Scientist: An arginine stands out on this face of the target, a Methanocella acylphosphatase, just past a loop with exposed backbone.

The target sequence is MKAVDVLISGRVQKVGYRAFTRKNALLLGIKGYVENMPDGKVHAVLEGDDHQIDKLLELLRQGPVVSQVRDIKVTEIERAGHQGFEVR

The starting minibinder is SRTEREYESLIRLYERAYRRYARRPSRGDPRFRRILRKLAEHIAFFKRELRRYRRRRRRGGARERSLF

Predicted structure:
Amino acid sequence: MKAVDVLISGRVQKVGYRAFTRKNALLLGIKGYVENMPDGKVHAVLEGDDHQIDKLLELLRQGPVVSQVRDIKVTEIERAGHQGFEVR
Amino acid sequence: SRTEREYESLIRLYERAYRRYARRPSRGDPRFRRILRKLAEHIAFFKRELRRYRRRRRRGGARERSLF
Repeated sequence: MKAVDVLISGRVQKVGYRAFTRKNALLLGIKGYVENMPDGKVHAVLEGDDHQIDKLLELLRQGPVVSQVRDIKVTEIERAGHQGFEVR
Repeated sequence: SRTEREYESLIRLYERAYRRYARRPSRGDPRFRRILRKLAEHIAFFKRELRRYRRRRRRGGARERSLF
């Protein structure tokens, strides 16, 4: 079990990125949340199994089809005990 | 609602992208076929989510949160 803070840059807002993230997080059993940032980035907190987090990160690097992911910064963080996966 | 408008905008965006790629001669290029397939999958997903949201609104339990 680990938790990561993820910051995604690119054409990632208004392209279904948060819905894509939630769908895949739920399929992989990952808890946390995803949100749009005022600067145009997407931010996520992912909490769950190390292997499933790595799978989700690979999907996030791809993004949904009309997105363009320029950069993804991943930082390990302390687990907070999220119970589900929210879009904020 | 804002959530419905957001889903509708995404569906329109993805449908426009689909039509653009579908007009190109795909002369056996598997990259274009894969893009069209993924676009169709996203359109279907957003339409399902919009239907689920609308059903919840009719029952009075829907949250007003952006999913995009």

Colleague: That is the target's Arg18. The binder begins with two helices against the site and its tail beside that arginine. All structures and outcomes here come from computation, not from experiment.

Scientist: What does Ile35→Trp in the binder's second helix do?

Colleague: The mutant ranks far lower. Ile35 only grazes the target's Val65, and with tryptophan the model finds no reliable complex. The large ring may simply lack room.

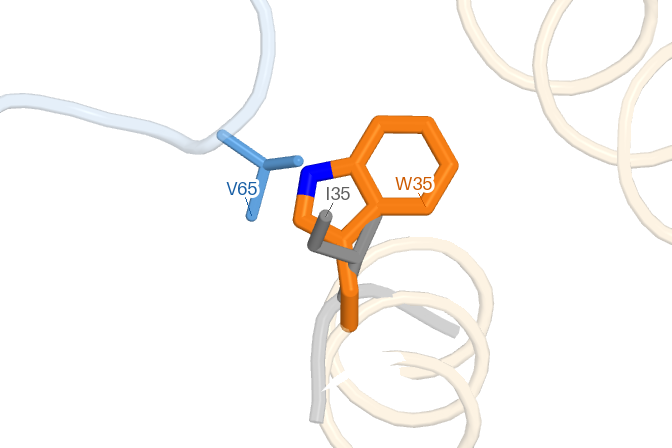
Ile35→Trp near target Val65, with the old side chain gray, the new one orange and target residues blue. Only one of the repeated predictions is pictured each time, with dashes for its possible hydrogen bonds; the text follows the consensus of the predictions, so the two can differ.

Scientist: And Leu13→Gln, His42→Met and Ser66→Pro together?

Colleague: They are predicted to boost binding greatly, and this becomes the parent sequence. In the first helix, Gln13 gives up leucine's contact with target Val15, keeps Val66 and hydrogen-bonds to the Lys14 backbone. Position 42 trades target Pro64 for Phe20, a good partner for nonpolar methionine. The tail's Pro66 loses serine's hydrogen bond to Arg18. No single change can take the credit.

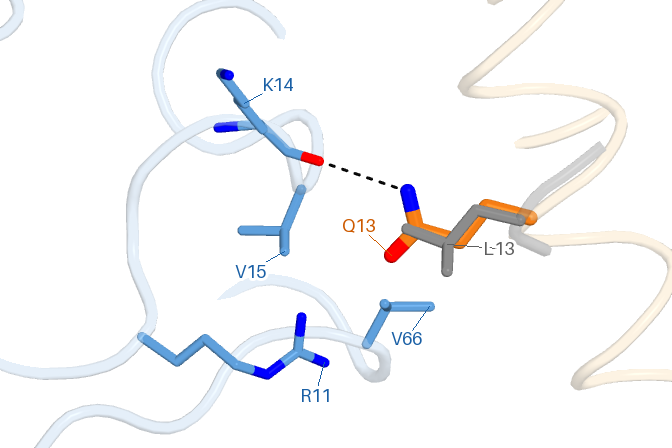
Leu13→Gln with target Arg11, Lys14, Val15 and Val66.

Scientist: What about Gln13→Asp, Tyr14→Leu and Leu39→Val?

Colleague: That mutant is far inferior by the score, with no dependable placement. The shorter side chains may miss what the old ones reach on the target: the Lys14 backbone for Gln13, the Val15 backbone for Tyr14, and Val65 for Leu39.

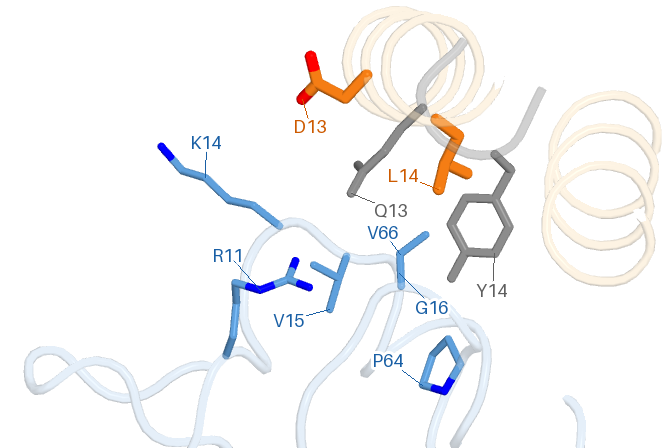
Tyr14→Leu and Gln13→Asp with target Lys14, Val15, Pro64 and Val66.

Scientist: How does Tyr14→Asn fare alone?

Colleague: It ranks higher and is carried forward. Tyrosine hydrogen-bonds to the target's Val15 backbone and lies against Pro64 and Val66, whereas asparagine just brushes Val66. Meanwhile, the binder's Phe46 takes over target Ala19 from Phe45. Losing contacts doesn't explain a gain, though the helices may settle better without the ring.

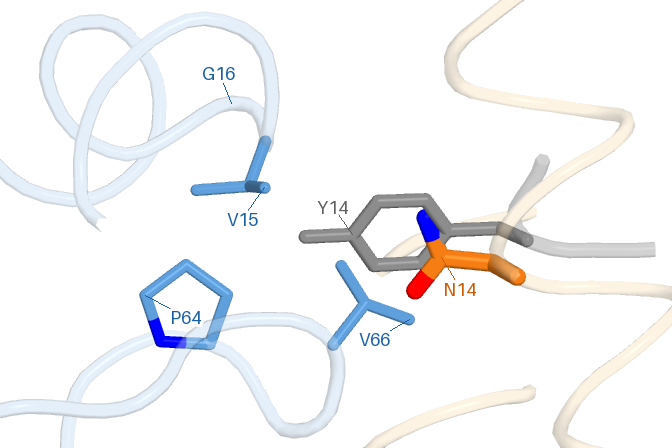
Tyr14→Asn with target Val15, Gly16, Pro64 and Val66.

Scientist: Suppose we combine Leu10→Trp, Tyr21→Ile, Ile35→Met and Lys38→Asp.

Colleague: By the model, that is much less likely to bind, and no clear complex emerges. In the parent sequence, Leu10 rests on target Val15 and Gly16, the other three lie at or near Val65, and Lys38 also hydrogen-bonds to Gln62. Tryptophan could crowd the loop, and aspartate lacks lysine's reach.

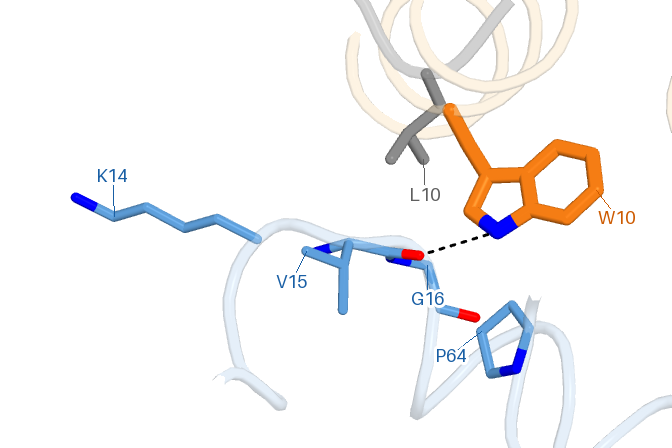
Leu10→Trp with target Lys14, Val15, Gly16 and Pro64.

Scientist: Then Phe32→Val, Arg52→Glu and Leu67→Val?

Colleague: The ranking is about level, so the parent sequence stays. None of the old residues holds a lasting target contact, and of the new ones only Val67 even skims the target, at Arg18.

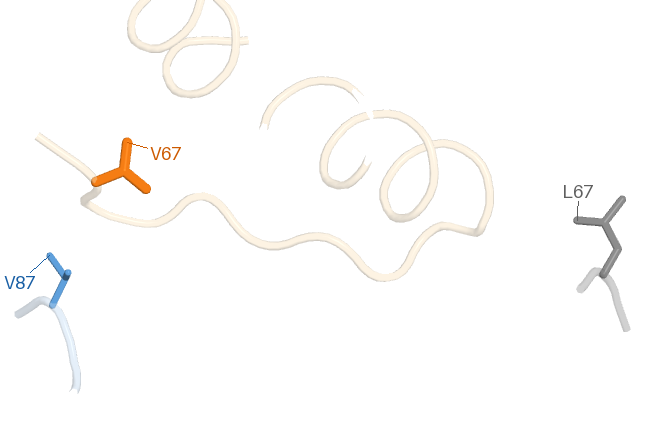
Leu67→Val near target Val87, with the old binder overlaid on the new pose.

Scientist: What happens with Arg34→Leu, Leu39→Arg and Phe45→Tyr?

Colleague: The mutant ranks much worse and has no trustworthy binding position. Arg34 makes no stable target contact, but Leu39 covers the target's Val65 and Phe45 leans on its Lys23. A charge against valine is a plausible cause, though untested alone.

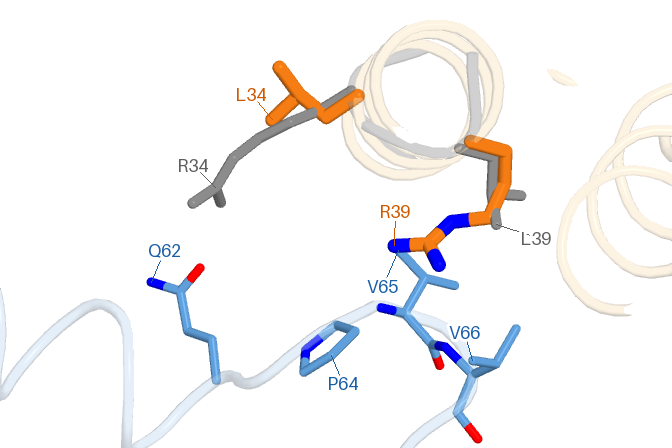
Leu39→Arg and Arg34→Leu overlaid on the earlier pose, with target Gln62, Pro64, Val65 and Val66.

Scientist: And Gln13→Met by itself?

Colleague: Predicted binding is essentially unchanged, and Gln13 is kept. Methionine gives up the hydrogen bond to the target's Lys14 backbone but nestles against Val15 and Val66. Nonpolar contact apparently makes up for the polar one.

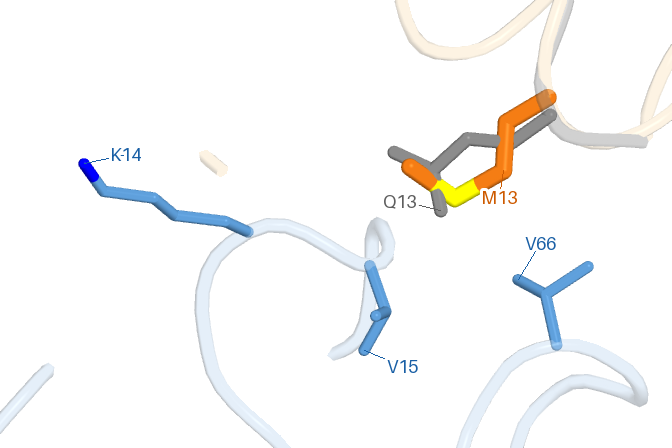
Gln13→Met with target Lys14, Val15 and Val66.

Scientist: How about Leu10→Ile, Ile35→Val, Phe45→Ala and Phe46→Val?

Colleague: These are predicted to diminish binding sharply. The binder shifts, with Ile10 meeting target Lys14 instead of Val15 and Gly16. Val35 still reaches Val65, but Ala45 and Val46 let go of Lys23 and Ala19, and the binder's Lys38 loses its bond to Gln62. New contacts, including a salt bridge from binder Glu41 to Lys23, evidently don't compensate.

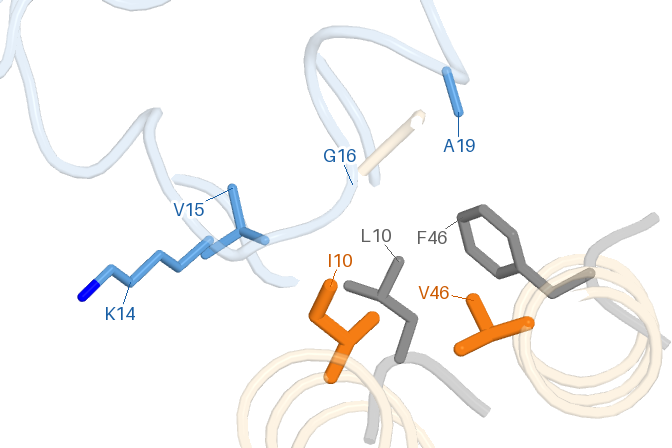
Leu10→Ile and Phe46→Val with target Lys14, Val15, Gly16 and Ala19.

Scientist: What of Leu10→Phe, Lys38→Val and Phe45→Asp?

Colleague: The mutant ranks far lower, and the model cannot place it with confidence. Valine cannot make Lys38's hydrogen bond to target Gln62, and phenylalanine may fit poorly over Gly16. Aspartate might pair with the target's Lys23, but offers no ring to lie along its carbon chain.

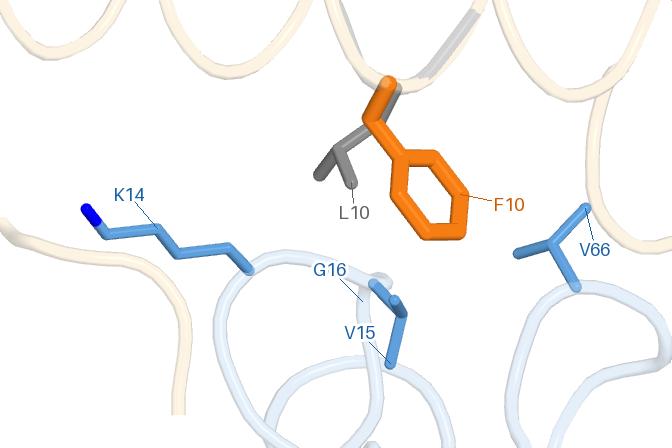
Leu10→Phe overlaid on the earlier pose, with target Lys14, Val15, Gly16 and Val66.

Scientist: And Asp29→Ser, Phe32→Val, Arg63→Glu and Phe68→Ala?

Colleague: That is superior by the score and becomes the parent sequence. The first three positions have no regular target contact before or after. Phe68 has none either by now, whereas Ala68 tucks against target Lys14 and forms a backbone-to-backbone hydrogen bond with it. A small final residue may let the tail approach, although that change isn't isolated.

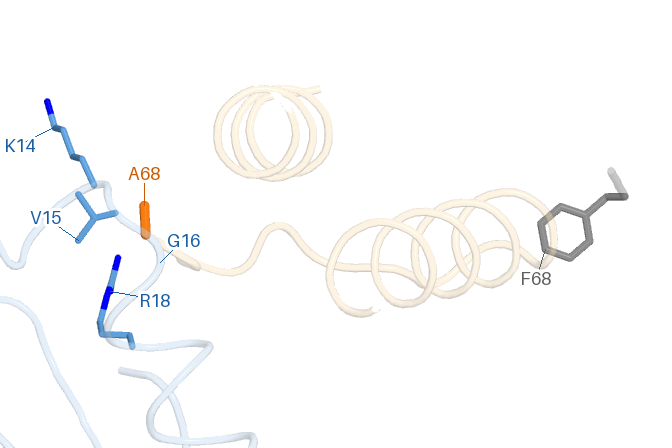
Phe68→Ala with target Lys14, Val15, Gly16 and Arg18, the old binder overlaid on the new pose.

Scientist: What do Gln13→Arg, Phe46→Met and Pro66→Arg give?

Colleague: A mutant far less likely to bind, by the model. Arg13 keeps the bond to the target's Lys14 backbone but brings positive charge close to Arg11, which probably repels it. Met46 still meets target Ala19, while Arg66 loses proline's faint contact with Arg18, Val87 and Arg88.

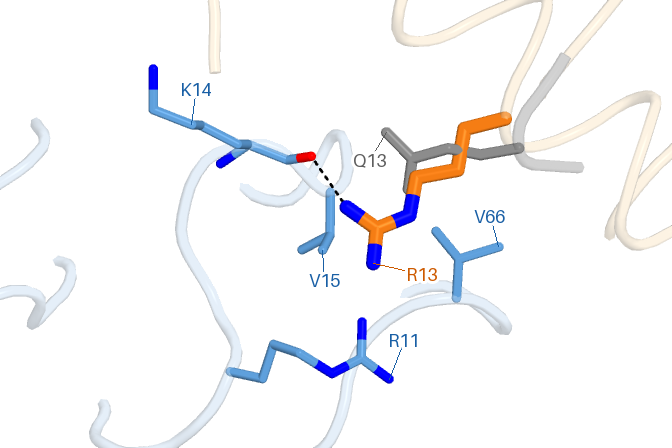
Gln13→Arg with target Arg11, Lys14, Val15 and Val66.

Scientist: Take Gln13→Tyr, Ala17→Trp, Phe45→Trp and Leu67→Gln.

Colleague: It ranks far worse, with no credible complex. Larger rings replace Gln13 at the target's Lys14, Ala17 near Val66 and Phe45 on Lys23, so crowding is a reasonable guess. Leu67 now bonds to target Ala19 through its backbone, which glutamine could in principle also do.

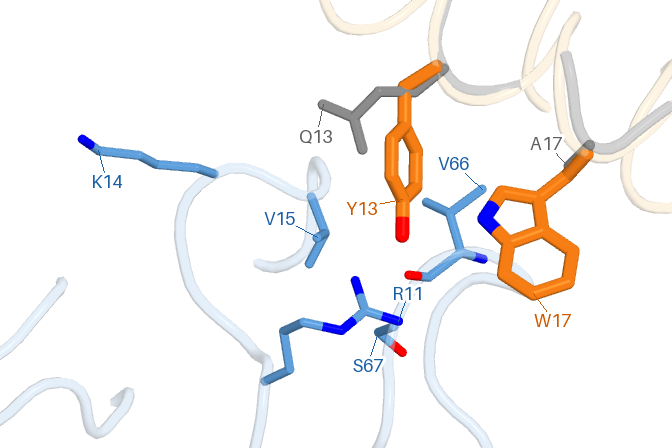
Gln13→Tyr and Ala17→Trp overlaid on the earlier pose, with target Arg11, Lys14, Val15 and Val66.

Scientist: What does Phe46→Leu do alone?

Colleague: It ranks lower. Phenylalanine sits against the target's Ala19, which leucine hardly reaches. The binder's Met42 picks up target Gly16, and its Ala68 backbone bonds to Asn36, but these seem not to replace the ring's broad surface.

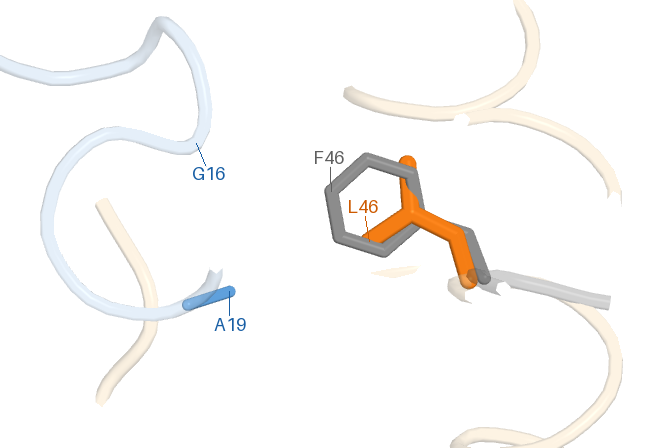
Phe46→Leu with target Gly16 and Ala19.

Scientist: And Leu10→Tyr, Gln13→Ala and Ala68→Gly?

Colleague: Binding is predicted to diminish greatly. Tyr10 leaves target Val15 and Gly16 for Lys14, and Ala13 loses the bond to the Lys14 backbone, merely grazing Val66. Gly68 only skims the stretch from Lys14 to Arg18, perhaps because it is so flexible. The binder's Met42 and Phe45 also slip off Phe20 and Lys23.

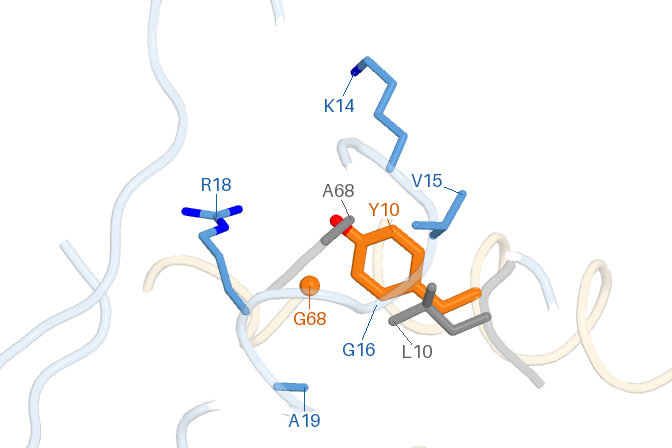
Ala68→Gly and Leu10→Tyr with target Lys14, Val15, Gly16 and Arg18.

Scientist: What about Gln13→Leu, Met42→Asn, Leu67→Tyr and Ala68→Arg?

Colleague: The mutant is far inferior by the score, and its placement is unresolved. Leucine cannot make Gln13's hydrogen bond, and asparagine is a poor substitute for methionine against target Phe20. Bulkier tail residues may disturb the backbone bonds to Ala19 and Lys14, with Arg68 adding charge to an already positive patch.

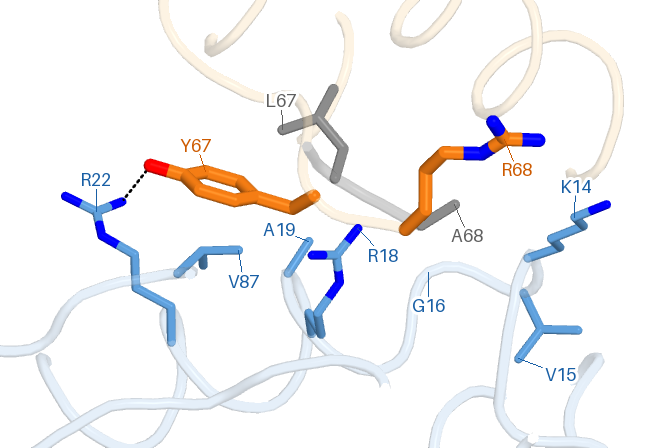
Ala68→Arg and Leu67→Tyr with target Lys14, Arg18, Ala19 and Arg22.

Scientist: So which design comes out on top?

Colleague: The one carrying Leu13→Gln, Tyr14→Asn, Asp29→Ser, Phe32→Val, His42→Met, Arg63→Glu, Ser66→Pro and Phe68→Ala. It ranks far higher than the start, with a confidently predicted interface.

Its sequence is SRTEREYESLIRQNERAYRRYARRPSRGSPRVRRILRKLAEMIAFFKRELRRYRRRRRRGGAEERPLA

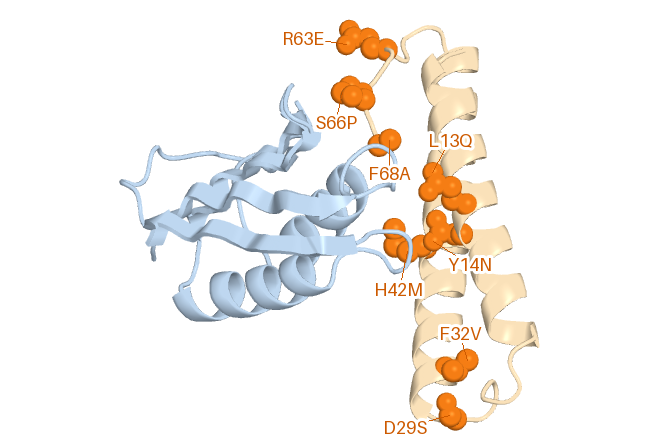
The final complex, with the target pale blue, the binder pale orange and the changed side chains as orange spheres.

Scientist: What does this target want from a binder?

Colleague: The predictions favor nonpolar side chains of the right size: Leu10 on the target's Val15 and Gly16, Ile35 and Leu39 on Val65, Met42 on Phe20, and Phe45 and Phe46 on Lys23 and Ala19. Lys38 supplies a long hydrogen-bond donor for target Gln62. Position 13 takes a flexible, neutral glutamine or methionine, and position 14 prefers asparagine to tyrosine. The tail, ending in a small alanine, bonds backbone to backbone with the target's Ala19 and Lys14.

They argue against tryptophan at binder position 35 and leucine at 46. More tentatively, since those changes come in groups, they disfavor rings at 10, charge at 13 or 39, small residues at 45, and glycine or arginine at 68.